# Side-chain replacements in a minibinder against a Pseudomonas NAD-binding protein

The target is an NAD-binding protein from Pseudomonas, possibly just one domain of it.

Target sequence: MAGLGRMGGAIVRMLHGEGVRLVALDTSIESVSRSSEPDGPLVFFGDPSRSEILRAARVDQAKLVIVATDDPQANLKAADVLAHLYPQTPVIAAARDSQEALRLLAMGVDPVRETFHSSLEMARRALITLGYSEEQASAWVQRYQRQEARRLLDQQHGKGDFPGAR

The site combines strands, helices and loops, including target residues 21–25, 42–45 and 52–58. The 68-residue minibinder meets it with an N-terminal strand, its first helix and a long loop.

Starting binder: MLIIPTSEDDLEAVVKSLIRFYLREFIEEGIPIDDIEISDFHLGGVPAKFTEEELREIWEEVKEELSQ

Predicted complex (target, then binder):
């Protein structure tokens, strides 16, 4: 899938298919040119770290901004600019691992880890194949998610000199 | 990709604002306003609300505003 980022492109297609009106900014000219379908999402070329283009995209009036590029440093940079210039605008950003998630949390940005939820689904299916009931596997997923969310929050608050005692 | 969900009522305003931003960028780079074409904006997708003709009309309106 050249052009659109894998996660960002999927999000755009899902939201657009649900009828959500959206504008996307992408730094790949090839990606922008390839999004030419008549009823497709509206995509503009633009560097999301430039305050001028964020202003032109009316981010100050947006109810939500999603940051999902294939470049983790670009994600962190864009999230940092958004958090400083538009602290009232909710931001969801892709994180490749827990360390990026912690940096985004420190900015007040809502991180979503790129592979974590897919890994949970693969593990859930493995448990069912190994003999767990649907209810047991689902309960395990919920428990694991709560434990992981708690671990990240404990690290954000700087618990001791040891990383979450784990 | 930066994704900005918007309302149906605000979409035209966002598009117009982005077109104005890029038009100013081109003018500041010294490109004569009459040499700037809609294809220079690298627009992806055409929403059901905006045909090529409608985008061209928005473009001409913005060009006129900036020429004043």
């Amino acid at each position: 899938m050249a052009g659109l980022g894998r996660m960002g492109g999927a999000i755009v297609r899902m939201l657009h298919g649900e009828g959500v009106r959206l504008v996307a900014l992408d730094t790949s000219i090839e990606s922008v040119s390839r999004s030419s379908e008549p009823d497709g999402p509206l995509v503009f070329f633009g560097d999301p770290s430039r305050s001028e283009i964020l202003r032109a995209a009316r981010v100050d009036q947006a109810k939500l901004v999603i940051v999902a590029t294939d470049d983790p440093q670009a994600n962190l940079k864009a999230a940092d600019v958004l958090a400083h210039l538009y602290p009232q605008t909710p931001v969801i950003a892709a994180a490749r691992d827990s360390q990026e998630a912690l940096r985004l949390l420190a900015m007040g940005v809502d991180p979503v880890r790129e592979t974590f939820h897919s890994s949970l689904e693969m593990a859930r299916r493995a448990l069912i194949t190994l003999g767990y009931s649907e209810e047991q596997a689902s309960a395990w997923v919920q428990r694991y998610q709560r434990q992981e969310a708690r671990r990240l929050l404990d690290q954000q608050h700087g618990k001791g000199d040891f990383p979450g005692a784990r | 990709m930066l994704i900005i969900p918007t309302s149906e009522d605000d979409l035209e305003a966002v598009v117009k604002s982005l077109i104005r931003f890029y038009l100013r960028e081109f003018i500041e780079e010294g490109i004569p306003i009459d040499d700037i074409e809609i294809s220079d904006f690298h627009l992806g997708g055409v929403p059901a609300k905006f045909t090529e003709e409608e985008l061209r009309e928005i473009w001409e309106e913005v060009k006129e505003e900036l020429s004043q």

All structures and changes in binding described here are computed, not measured. Each mutant is built on, and compared with, the best design so far, called the reference. Replacements are always in the binder.

## I4A and K49I

Strand residue I4 makes a backbone hydrogen bond with target V23, and loop residue K49 grazes target R21. How do I4A and K49I alter the interaction?

The predicted interaction is diminished. A4 pairs with the backbone of target K63 and L64 instead, and I49 has no steady contact. The strand seems to shift, but the contacts do not identify the costly replacement.

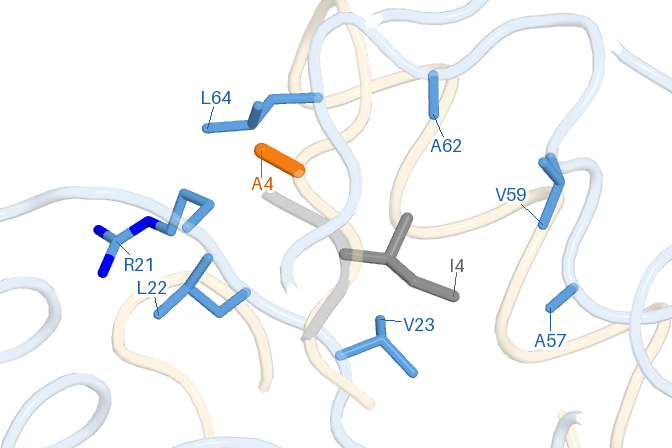
I4A near target V23 and L64, with the old side chain gray, the new one orange and target residues blue. Only one of the repeated predictions is pictured each time, with dashes for its possible hydrogen bonds; the text follows the consensus of the predictions, so the two can differ.

## L18K and F21Y

In the first helix, L18 packs against target F44, A56 and A57, and F21 against target E52, I53 and A56. With L18K and F21Y, would binding suffer?

Yes, it is predicted to suffer, and the complex cannot be modelled with confidence. Burying a lysine charge on this nonpolar patch is a plausible cause, though the added hydroxyl could contribute.

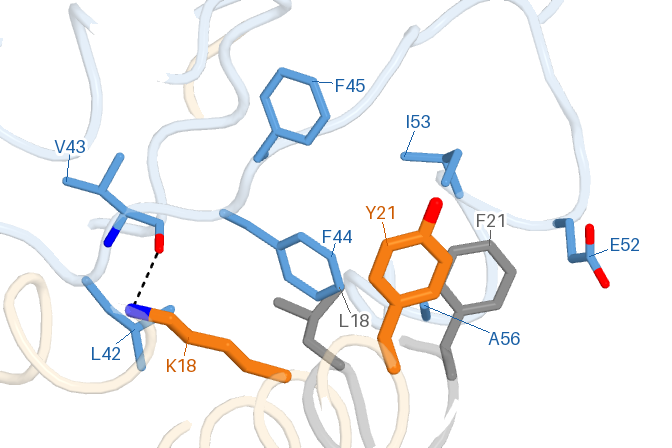
L18K and F21Y near target F44, I53 and A56.

## S17Y and Y22I

On the same helix, S17 hydrogen-bonds to the backbone of target A56. Y22 does likewise with target F45 and rests on target I53. Can S17Y and Y22I be regarded as beneficial?

No, they are computed to be detrimental, and no reliable binding geometry emerges. Tyrosine may be too large for position 17, and isoleucine cannot supply a side-chain hydrogen bond.

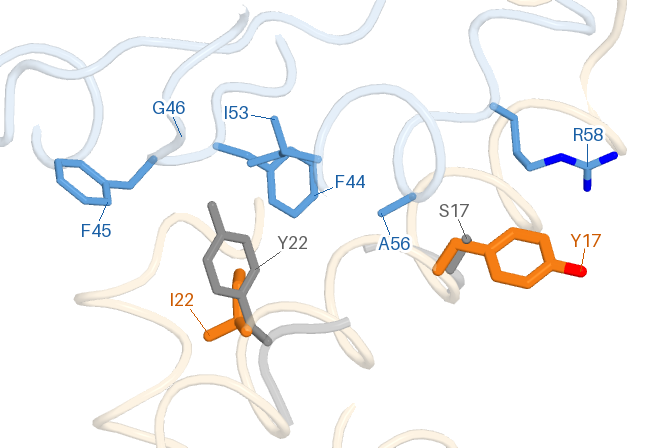
S17Y and Y22I near target F45, I53 and A56.

## P5L and P47D

P5, just after the strand, touches target L64, while P47 in the long loop brushes target P38. Would P5L with P47D make a stronger or a weaker candidate?

Neither: it seems equivalent in the model, so the reference stays. L5 adds packing with target L15 and V20 and backbone bonds with target K63 and L64, while D47 has no steady partner. Lost contacts elsewhere, including binder Y22 with target I53, may offset the gains.

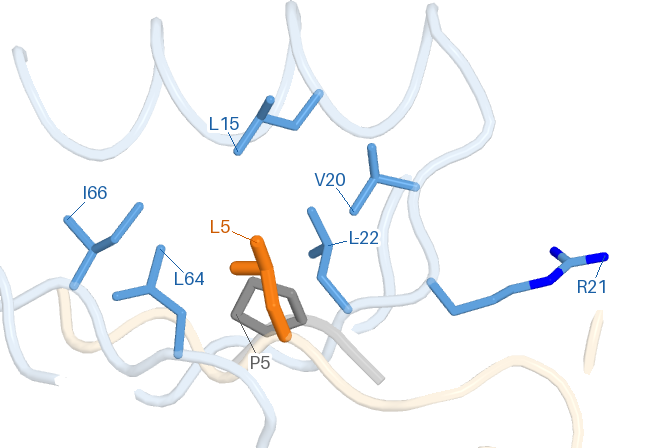
P5L near target L15, V20 and L64.

## E8Q and P47E

Helix residue E8 lies against target R21, and P47 skims target P38. Do E8Q and P47E weaken or strengthen the association?

They are predicted to weaken it. Q8 still touches target R21, and E47 makes no lasting contact. Removing a negative charge beside arginine may be the cost, although the two replacements are not separated.

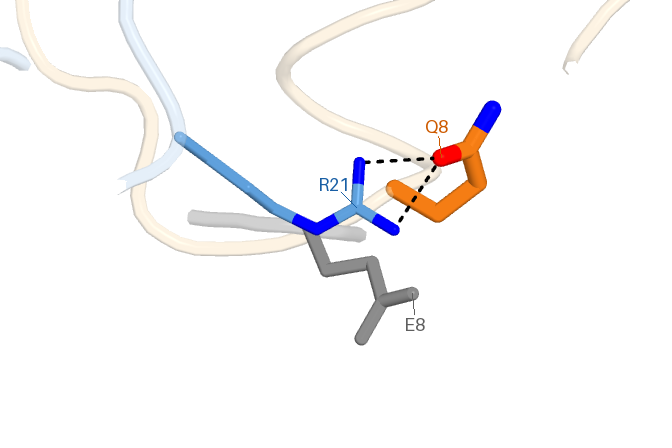
E8Q beside target R21.

## L2F and E25D

Strand residue L2 pairs with target L25 and packs against it and target P48, V65 and V67. Helix residue E25 forms a salt bridge with target R50. What would you expect L2F and E25D to do to binding?

Probably nothing, by the prediction, and neither is kept. The strand shifts, placing F2 in the pocket of target I11, V12 and I66, which binder I3 occupied at the start. The shorter D25 loses the salt bridge, so a gain and a loss might cancel.

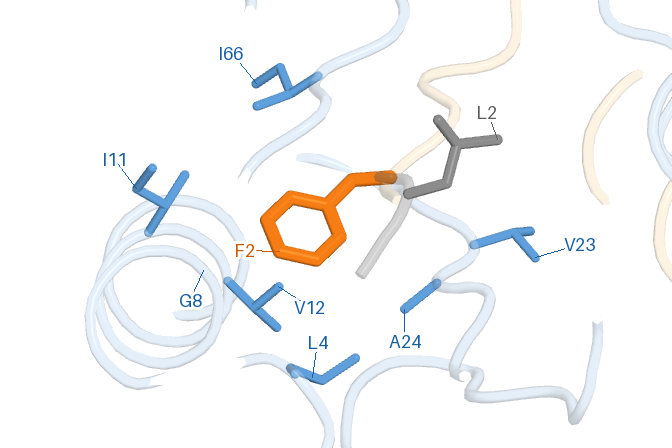
L2F near target I11, V12 and I66.

## F21S and V46I

F21 covers target E52, I53 and A56, while loop residue V46 only grazes target E37. How do F21S and V46I change the interaction?

The modelled interaction is diminished. S21 scarcely reaches target I53 and A56, while I46 finds target L42. Losing the ring's broad nonpolar surface probably outweighs that new contact.

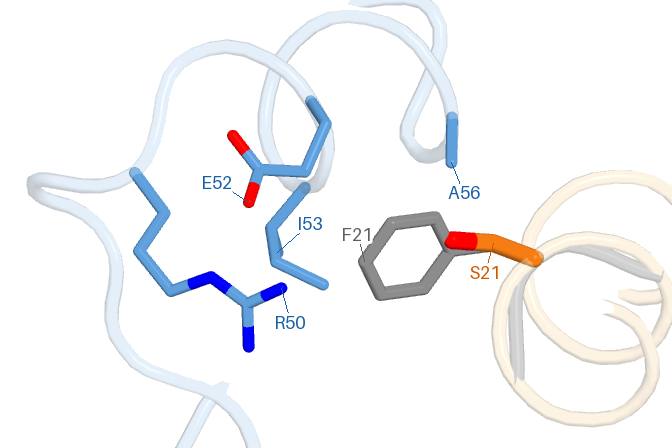
F21S near target E52, I53 and A56.

## L2I and T6K

L2 sits against target L25, P48, V65 and V67. Loop residue T6 touches target R21 and L22 and bonds to the backbone of the former. If L2I and T6K were made, would binding suffer?

No, predicted binding improves, and this mutant becomes the reference. I2 packs against target I11, V12, L22 and I66, binder M1 takes over the pairing with target L25, and K6 lies along target Q61, A62 and K63. Isoleucine favors strands and may suit this pocket, but lysine could share the credit. The shift alone is no explanation, since M1 moves similarly in mutants that do not improve.

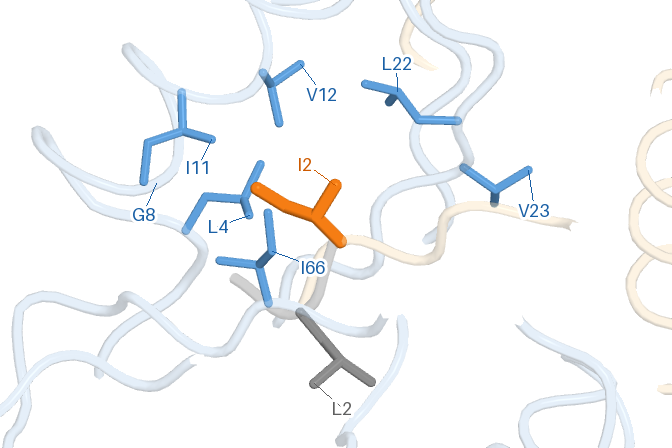
L2I near target I11, V12, L22 and I66.

## Y22H and H42P

Y22 now packs against target F44 and bonds to the backbone of target F45. Loop residue H42 touches target V32. Are Y22H and H42P beneficial for engaging the target?

No, they are predicted to be inconsequential, and the reference stands. H22 keeps the hydrogen bond and packs against target F45, while P42 makes only glancing contacts. A polar aromatic ring can apparently stand in for tyrosine here.

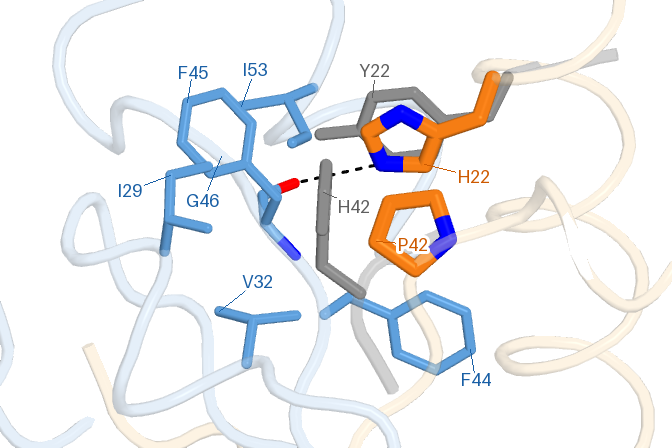
H42P and Y22H near target V32, F44 and F45.

## I38F, F41I and L43M

In the long loop, I38 has no steady contact, F41 brushes target F45, and L43 packs against target L42 and F44. Would I38F, F41I and L43M make a stronger or a weaker candidate?

Stronger, the model suggests, and all three are carried forward. F38 grazes target F44, I41 packs against it, and M43 reaches target V32. Backbone bonds join I41 to target F45 and M43 to target V43. The loop may fit this strand better, though no single replacement can be credited.

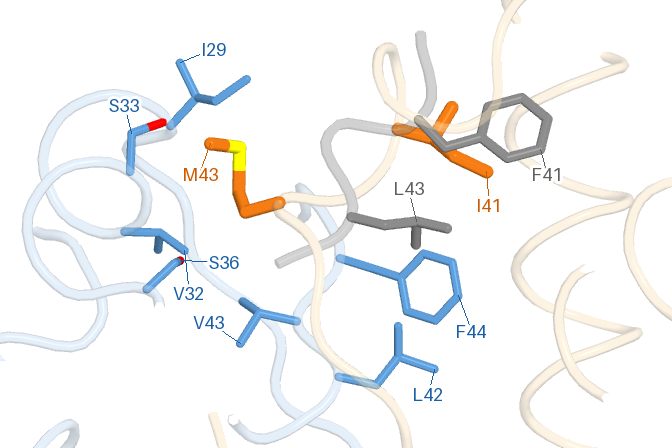
L43M and F41I near target V32, V43 and F44.

## V14D and F21M

Helix residue V14 packs against target A57 and R58, and F21 against target E52, I53 and A56. Do V14D and F21M weaken or strengthen the association?

They weaken it greatly in the prediction, leaving the binder's placement uncertain. Despite the nearby arginine, aspartate may be costly to bury against target A57. Methionine also gives up the flat ring at position 21.

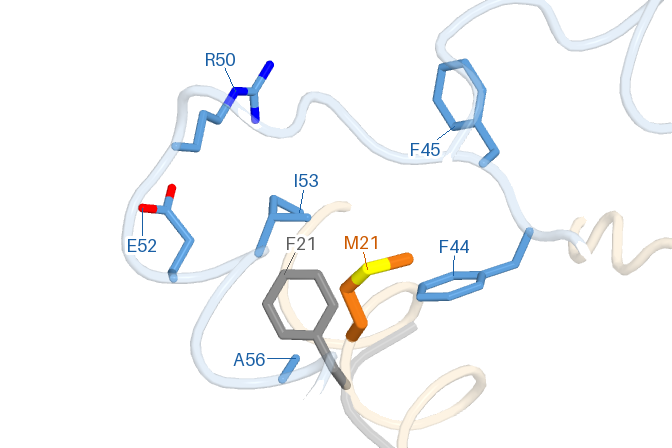
F21M near target E52, I53 and A56.

## I2L and V46I

I2 fills the pocket of target I11, V12, L22 and I66, and V46 makes a backbone bond with target G40. What, if anything, would I2L and V46I do to binding strength?

The prediction is that they probably weaken it. L2 stays in the pocket but loses target L22, and I46 loses the bond, merely skimming target residues 37–40. Even small changes of shape may matter at either position.

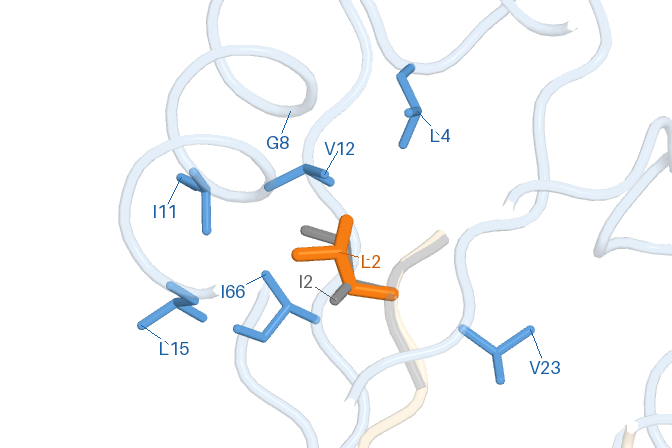
I2L near target I11, V12 and I66.

## E8D and P47G

E8 now forms a salt bridge with target R21, and P47 rests on target L42. How do E8D and P47G alter the interaction?

The computed interaction is enhanced, giving a new reference. D8 preserves the salt bridge, and G47 gains a backbone bond with target G40. Glycine is flexible and has the amide hydrogen that proline lacks, which may help the loop settle. The shorter acid could also contribute.

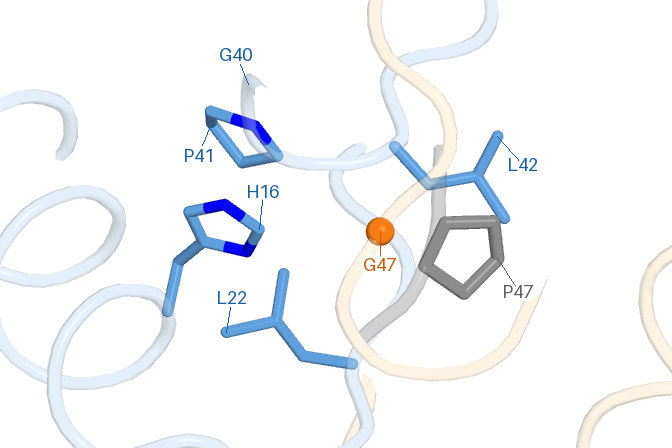
P47G near target G40, P41 and L42.

## L18R, G45K and V46T

L18 nestles among target L25, F44, A56 and A57. G45 and V46 make backbone bonds with target S35 and G40, respectively. Would binding suffer with L18R, G45K and V46T?

Yes, it is predicted to suffer severely, and no dependable model of the complex results. As with L18K, a charge at a nonpolar position is a likely cause, but the loop replacements may also disrupt backbone pairing.

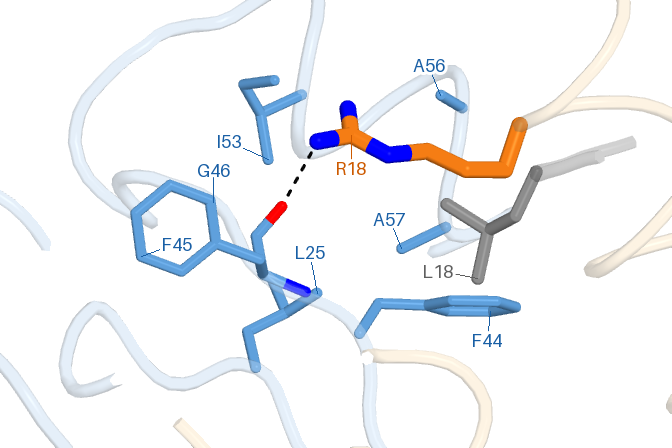
L18R near target L25, F44, A56 and A57.

## I2N, G47R and L55N

I2 occupies its nonpolar pocket, G47 bonds to target G40, and L55, in the second helix, brushes target L42. Can I2N, G47R and L55N be considered beneficial?

No, they are predicted to be highly detrimental. N2 keeps its backbone bond with target I66 but packs only against target V12. Neither R47 nor N55 holds a steady contact. A polar amide probably suits the pocket poorly, and losing L55 might also loosen the binder's own fold.

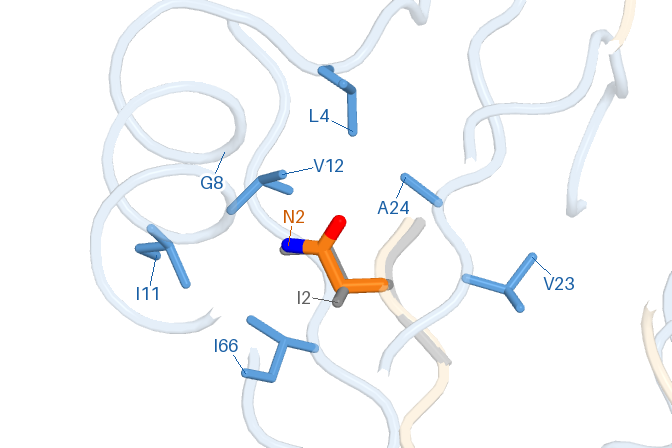
I2N near target I11, V12 and I66.

## V14T and H42P

V14 packs against target V23, A57 and R58, and H42 against target F44. Would V14T with H42P be a stronger or a weaker candidate?

Stronger, it seems from the model, so both enter the reference. T14, similar in shape to valine, stays on target A57 and hydrogen-bonds to target R58. P42 packs against target F45 and bonds to its backbone. Binder D10 gains a salt bridge with target R58, while binder E25 loses its bridge to target R50. The added polar contacts may explain the gain, but H42P's earlier neutral showing, with a different partner and reference, does not isolate V14T.

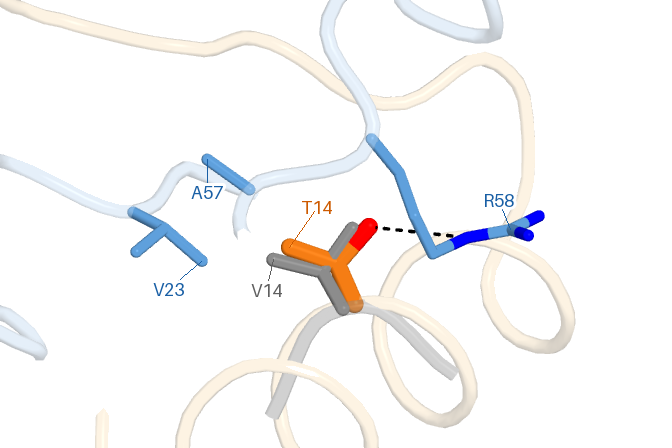
V14T near target V23, A57 and R58.

## L11M and M43I

Helix residue L11 touches target R21, and loop residue M43 touches target F44. Do L11M and M43I weaken or strengthen the association?

They are expected to weaken it, and neither is retained. M11 adds target L22 and V23 to its contacts, and I43 adds target L42. The contacts do not explain the decline: touching more residues need not mean a better fit.

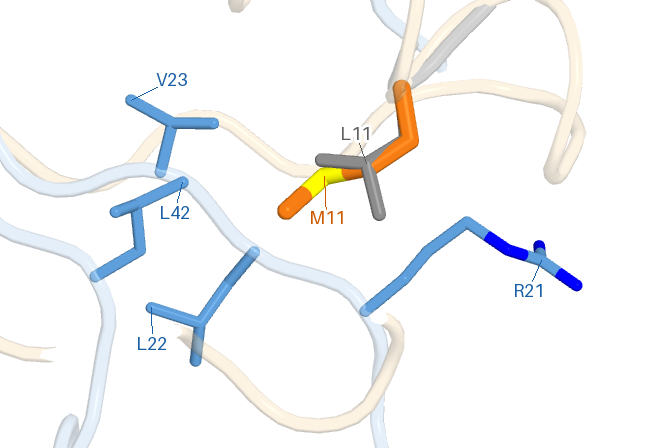
L11M near target R21, L22 and V23.

## The final design

The best design carries L2I, T6K, E8D, V14T, I38F, F41I, H42P, L43M and P47G. Its predicted binding is far better than at the start, and its interface is modelled with confidence.

Final binder: MIIIPKSDDDLEATVKSLIRFYLREFIEEGIPIDDIEFSDIPMGGVGAKFTEEELREIWEEVKEELSQ

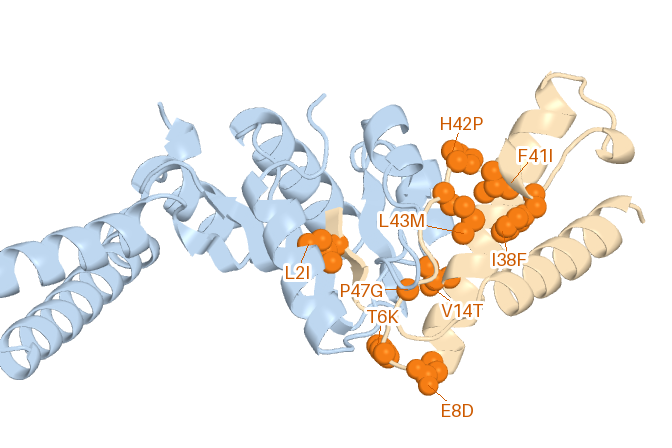
The whole final complex, with the target pale blue, the binder pale orange and side chains that differ from the start as orange spheres.

## What this target wants

The predictions favor an N-terminal binder strand that pairs with the target's backbone and places a nonpolar side chain, isoleucine in the best design, at position 2 against target I11, V12, L22 and I66.

On the binder's helix, they favor leucine at 18 and phenylalanine at 21 to cover target F44, I53, A56 and A57. Around these sit polar partners: an acid at 8 for target R21, threonine at 14 for target R58, serine at 17 for the backbone of target A56, and tyrosine or histidine at 22 for that of target F45.

In the binder's long loop, the favored arrangement has I41, P42 and M43 near target F44 and F45, followed by G44, G45, V46 and G47 making backbone bonds.

The predictions argue against a charge at binder position 14 or 18, a polar residue at 2, a small one at 21 and extra bulk at 17 or 46. Every replacement is tested in combination, so these preferences remain inferences.